Mutating a minibinder against a Haladaptatus DUF7344 domain-containing protein

The target was a DUF7344 domain-containing protein from Haladaptatus.

Target sequence: MSHATTSPSLNTMLGTLGNSYRRRILIAVLNQNPRAEDEFTLDKSSTDEMNDAEIKSMKIQLHHIHLPKLADAGYIDWDPDTGAIRRGPNIDEIAPLLTLMRDHADELPDDWP

Starting minibinder: NNFLEAFSEDSELTALKEMFLDFIKDRIDSGKPSEKLKEFVKELIKELQKLSGGDNELVKEFIKELKKLYKKIKKALEKQN

Predicted structure:
Amino acid sequence: MSHATTSPSLNTMLGTLGNSYRRRILIAVLNQNPRAEDEFTLDKSSTDEMNDAEIKSMKIQLHHIHLPKLADAGYIDWDPDTGAIRRGPNIDEIAPLLTLMRDHADELPDDWP
Amino acid sequence: NNFLEAFSEDSELTALKEMFLDFIKDRIDSGKPSEKLKEFVKELIKELQKLSGGDNELVKEFIKELKKLYKKIKKALEKQN
């Protein structure tokens, strides 16, 4: 084999970590499996500062960009009909970087991990 | 801010690299490097090396810059003896 067996590329992994919603989804699924899609758009701490148009844009991005990207990389298993989000077969490949960020959150910017 | 462009993989990877390097540089320049910062940078280098296998030029440069910053943190902390 000329490349990694089943893992996403390192570029895909690092790019995944570049967005705060994707980091929050992955950390949440690592803490408790399964999760519901609505948890990430109905939580007052994530929407308290947002107007209605911003909340709608966030919901569109979550459903049409972030969850598909995470599922395509194998980090989650997502059922778009029910909103169920489960750990995917590749979650263990990205988990060490996420755990490192959580363990050192006080050394990271406010929107991190 | 174009939403679709802001979510491209290349754009997000570059932003991740720049954020970490700039943040660590600011912590060093403000005179606030700590043992905790040193430990974070050390472990980040270790994880990136393990994942990289040495093939990725952008990740190679990221690791190289992190190593430079690690040396600066070490020098700053050694003055405490």

All structures and effects on binding described here were computed by a structure prediction model, not measured in a laboratory.

The first variant was F7L, in binder helix 1, where the phenylalanine grazed target I65 and K69. The mutation was predicted to be tolerated, and the starting sequence remained the working design. Leucine made no lasting contact, suggesting that the ring had contributed little.

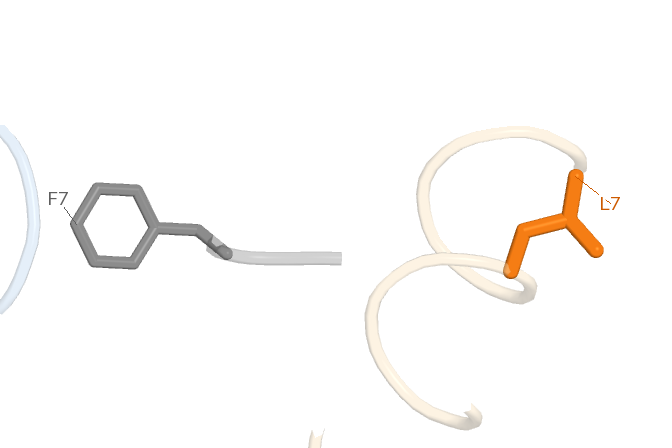
F7L, with the old binder overlaid on the new pose, the old side chain gray and the new orange; target residues, blue in other close-ups, are too distant to appear. Each close-up shows one of several predicted models, with close polar atoms joined by dashes; some don't hold up in repeat predictions, and the text doesn't count them.

K36R/E43L changed helix 3, where K36 lay against target E107 and E43 against target L100. This variant was expected to be a stronger binder and became the working design. R36 still touched E107 and added a salt bridge to target D106 and a hydrogen bond to the backbone of target D103, while L43 stayed on L100. Arginine probably suited this acidic stretch, and leucine its nonpolar partner, but their contributions were not separated.

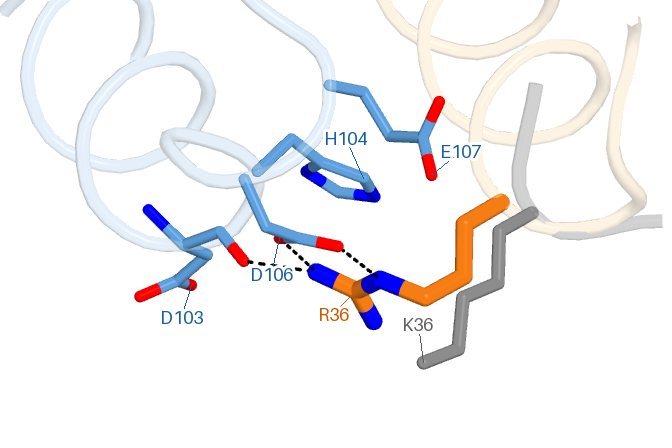
K36R with target D103, H104, D106 and E107.

S8E replaced a loop serine that had no consistent partner. By the model, binding was about as likely as before, and the mutation was not kept. E8 brushed target K69, and binder D10 gained a hydrogen bond to target N11, but binder F7 left target Q61, I65 and H66. These changes may have cancelled.

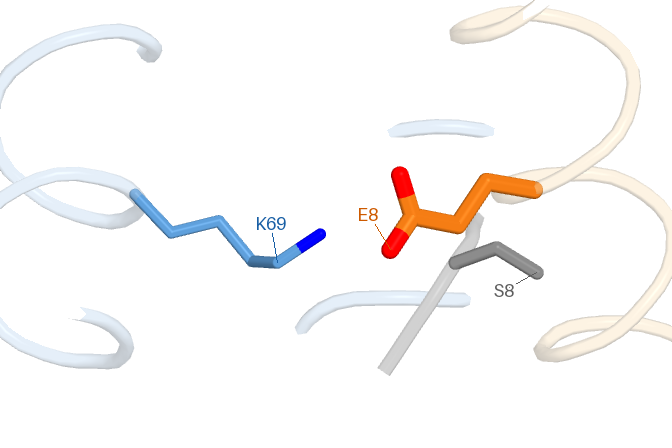
S8E with target K69.

L13I/A15K/M19E/F23H altered helix 2. L13 had touched target N11 and L14, A15 had no regular partner, M19 rested on target W112, and F23 covered target E107, L108 and P109. The combination was predicted to be advantageous and was carried forward. I13 retained the leucine's partners, and K15 skimmed target G18. E19 hydrogen-bonded to W112, despite sitting near the like charge of target D111. H23 kept the old ring's contacts and hydrogen-bonded to the E107 backbone, while binder R36 gained a salt bridge to E107. The added polar bonds plausibly helped, though no single mutation could be credited.

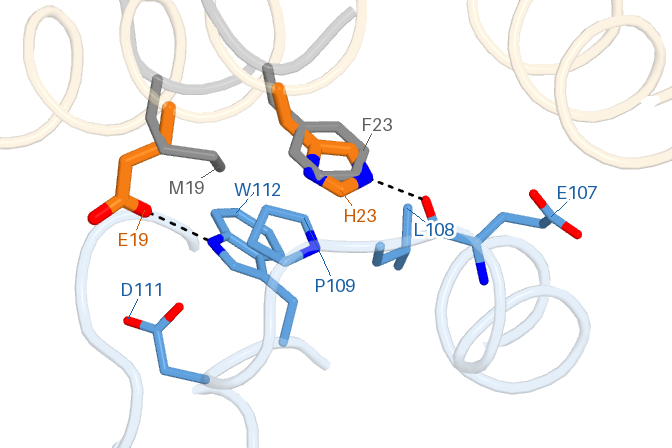
F23H and M19E with target E107, L108, P109, D111 and W112.

In L37T/L77K, the first leucine, in helix 3, had leaned on target E107; the second, in helix 4, had no stable target contact. The model made this variant less likely to bind, and it was dropped. T37 hydrogen-bonded to E107, but binder S34 lost its own bond to that glutamate, and binder H23 no longer nestled against it. Threonine may have disturbed the arrangement there, although L77K could also have mattered.

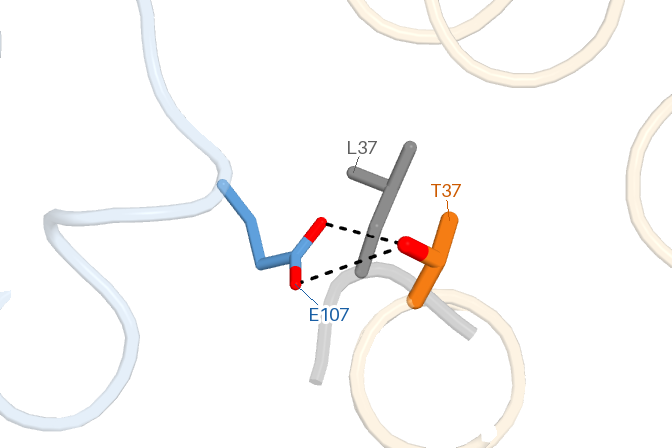
L37T with target E107.

E9T/H23W/R27Y/N56Y spanned helix 2 and the loop bearing N56. E9 had hydrogen-bonded to target T12, H23 to the backbone of target E107, and N56 to target N11, while R27 formed a salt bridge with E107. The set was predicted to be severely damaging and was discarded. The binder could not be placed reliably, leaving no new contacts to interpret. Exchanging several polar partners for bulky rings was one possible cause.

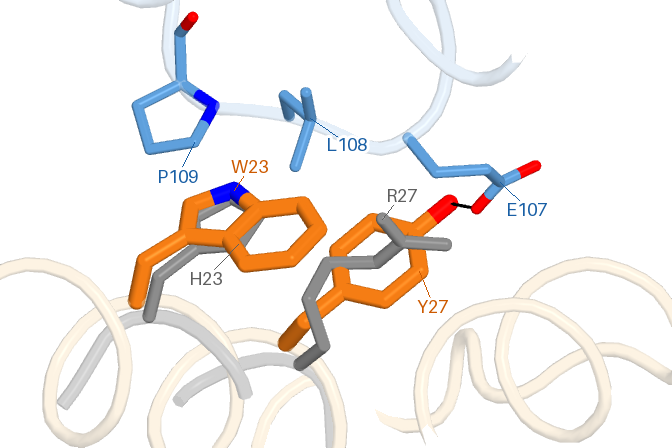
H23W and R27Y with target E107, L108 and P109.

F20I replaced a helix 2 ring that sat among target M101, L108 and W112. A stronger binder was expected, and this became the working design. Of those partners, I20 kept only W112. Binder F7 also lost a backbone hydrogen bond to target K69, and binder L16 lost touch with target G18. The contacts did not explain the improvement.

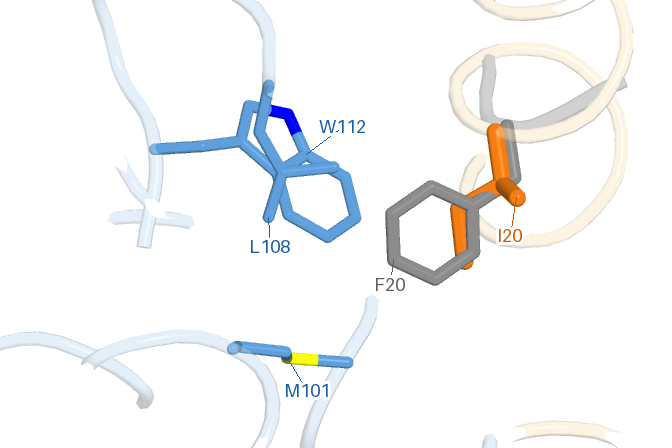
F20I with target M101, L108 and W112.

E12G removed a helix 2 side chain that lay over target G15 and formed a salt bridge with target R22. It was predicted to be tolerated, leaving the working design unchanged. G12 only grazed target L14, G15 and G18. New contacts elsewhere, including binder A6 with target I65, may have offset the missing salt bridge.

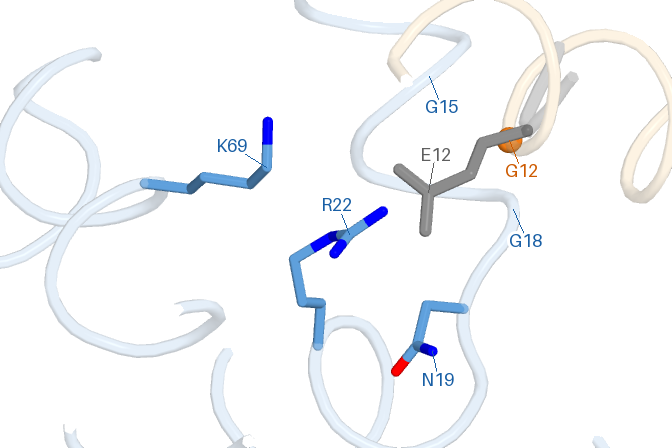
E12G with target G15, G18, N19, R22 and K69.

L16I/E19P/L37I/F40L involved helices 2 and 3. L16 had touched target L14, L17 and W112, and E19 had hydrogen-bonded to that tryptophan. L37 met target E107, while F40 spanned target L100, M101, H104 and L108. This variant was expected to be a much weaker binder and was set aside. I16 and I37 kept their partners, but P19 lost the hydrogen bond, and L40 traded M101 for E107. Proline, which lacks a backbone NH, may have strained helix 2, though the other mutations could have shared the blame.

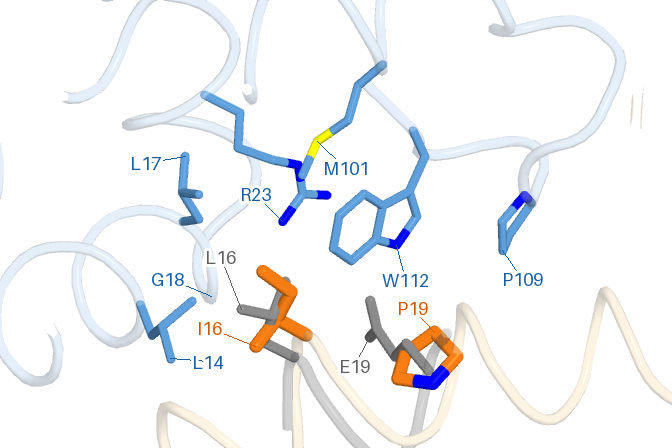
L16I and E19P with target L14, L17, G18, R23, M101, P109 and W112.

L37I was then tried alone, at the helix 3 position beside target E107. Predicted binding was essentially unchanged, and the mutation was not adopted. Isoleucine maintained the contact, so by itself it seemed an unlikely source of the preceding loss.

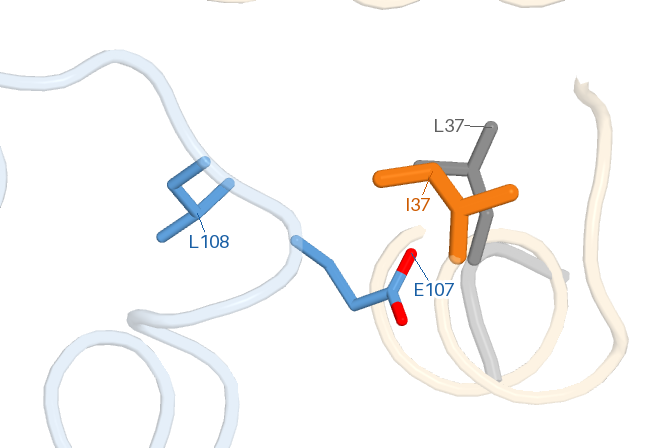
L37I with target E107 and L108.

F7A/S8E/E12G/L37T combined changes near the N terminus with one in helix 3. F7 had rested against target Q61, I65 and H66, S8 lacked a steady partner, E12 paired with target R22, and L37 touched target E107. The variant was less likely to bind, by the model, and was rejected. A7 lost the ring's contacts and G12 made only light ones, although E8 formed salt bridges with target R22 and K69. T37 again bonded to E107, while binder H23 and R27 lost their hydrogen bonds to its backbone. Either region could have accounted for the decline.

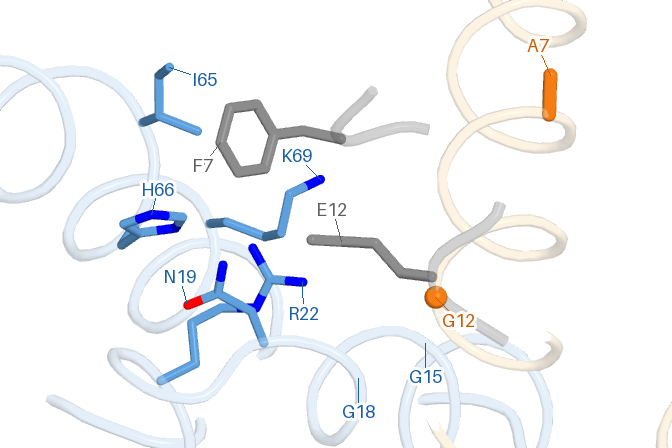
E12G and F7A with target G15, G18, N19, R22, I65, H66 and K69.

K15E reversed a charge in helix 2, where lysine just reached target G18. The reversal was predicted to be tolerated but was not retained. E15 made the same glancing contact, suggesting that charge mattered little there.

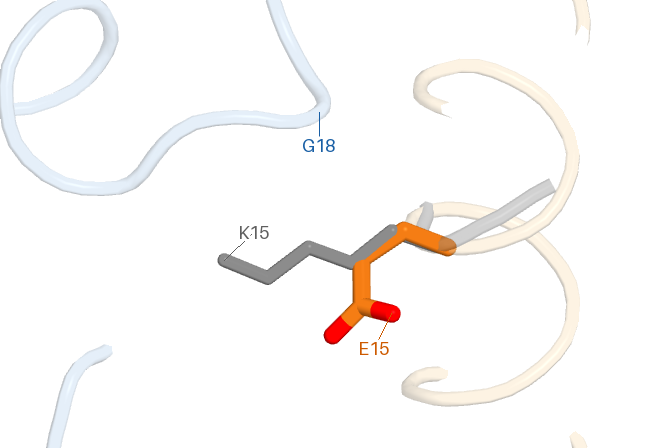
K15E with target G18.

L16I, on its own, changed the helix 2 leucine lying against target L14, L17 and W112. It was predicted to be damaging, so leucine stayed. I16 kept L17 and W112 but lost L14, and binder E47 parted from target P96. Branching closer to the backbone probably fitted this hydrophobic patch less well, although I16 had still reached L14 in the earlier combination.

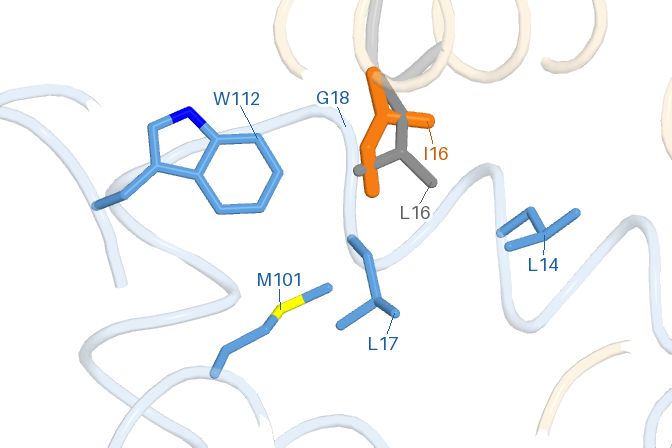
L16I with target L14, L17, G18, M101 and W112.

E12G/L37T replaced the helix 2 partner of target G15 and R22 and the helix 3 leucine next to target E107. The pair was expected to give a weaker binder and was not kept. G12 made only faint contacts, and T37 hydrogen-bonded to E107, while binder H23, R27 and S34 lost hydrogen bonds to it. Since E12G alone was tolerated and every variant containing L37T fared worse, threonine was the likelier cause. With isoleucine tolerated there, its polarity or smaller size seemed more at fault than its branching.

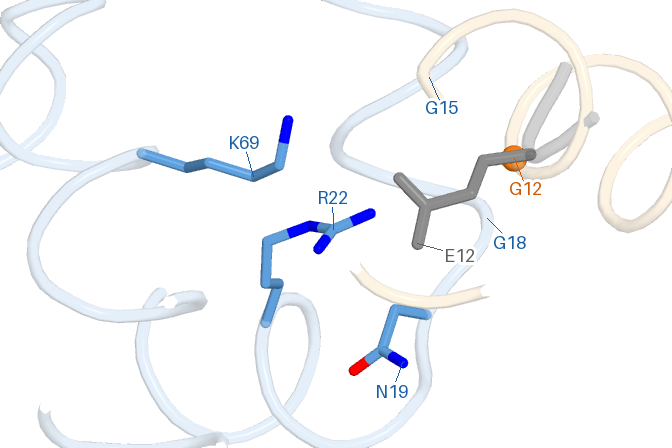
E12G with target G15, G18, N19, R22 and K69.

F7Y added a hydroxyl to the helix 1 ring adjoining target Q61, I65 and H66. By the model, it was about equally likely to bind, and the working design stood. Y7 hydrogen-bonded to Q61 and stayed against I65 and H66. The new bond may simply have replaced one to water.

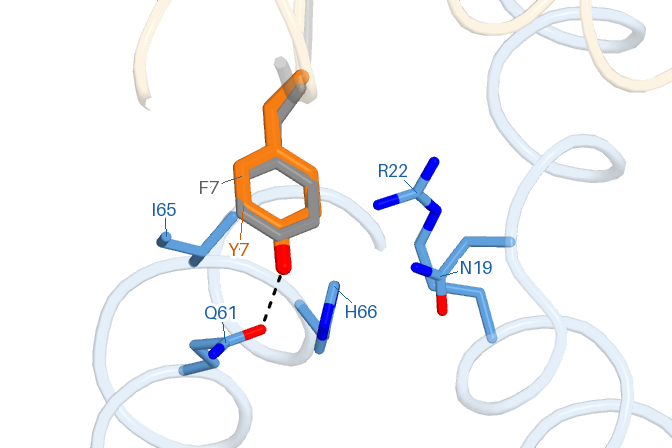
F7Y with target N19, R22, Q61, I65 and H66.

E9T shortened a helix 2 residue that touched target N11 and hydrogen-bonded to target T12. The change was predicted to be tolerated and was not taken forward. T9 kept only the N11 contact. The T12 bond thus appeared dispensable, and E9T alone was unlikely to explain the severe result of E9T/H23W/R27Y/N56Y.

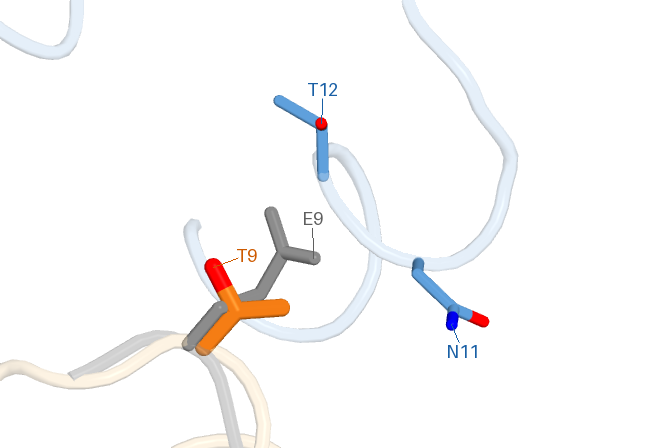
E9T with target N11 and T12.

The best design overall carried L13I/A15K/M19E/F20I/F23H/K36R/E43L. It was expected to be a far stronger binder than the starting design, and its interface was modelled with confidence.

Final sequence: NNFLEAFSEDSEITKLKEEILDHIKDRIDSGKPSERLKEFVKLLIKELQKLSGGDNELVKEFIKELKKLYKKIKKALEKQN

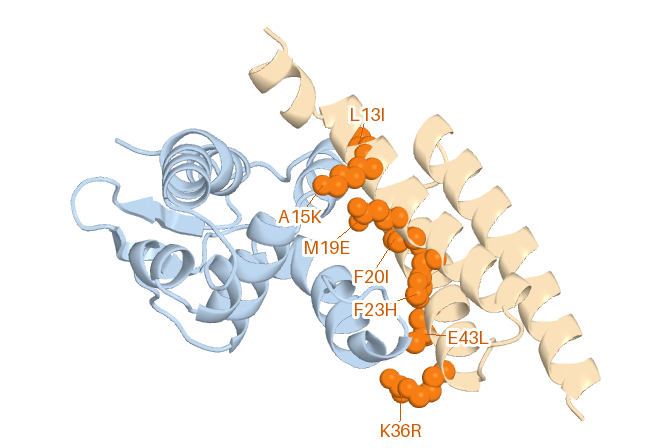
The final complex, with the target pale blue, the binder pale orange and side chains that differ from the start as orange spheres.

For this target, the predictions favored a hydrophobic face on binder helices 2 and 3. Leucine was preferred to isoleucine at position 16, against target L14, L17 and W112, and isoleucine to phenylalanine at position 20. Binder F40, L43 and L44 covered target L100, and binder L51 met target L10, M13 and L97, although none of these was tested individually.

They also favored a polar network around target D106 and E107, formed by binder H23, R27, S34 and R36, with leucine or isoleucine alongside at position 37. Binder E19 supplied a hydrogen-bond acceptor for target W112. Binder positions 7, 8, 9, 12 and 15 accepted the single mutations tried. The predictions argued against isoleucine at 16 and probably threonine at 37, and, from combined mutations only, against proline within helix 2 and large aromatic replacements at 23, 27 and 56.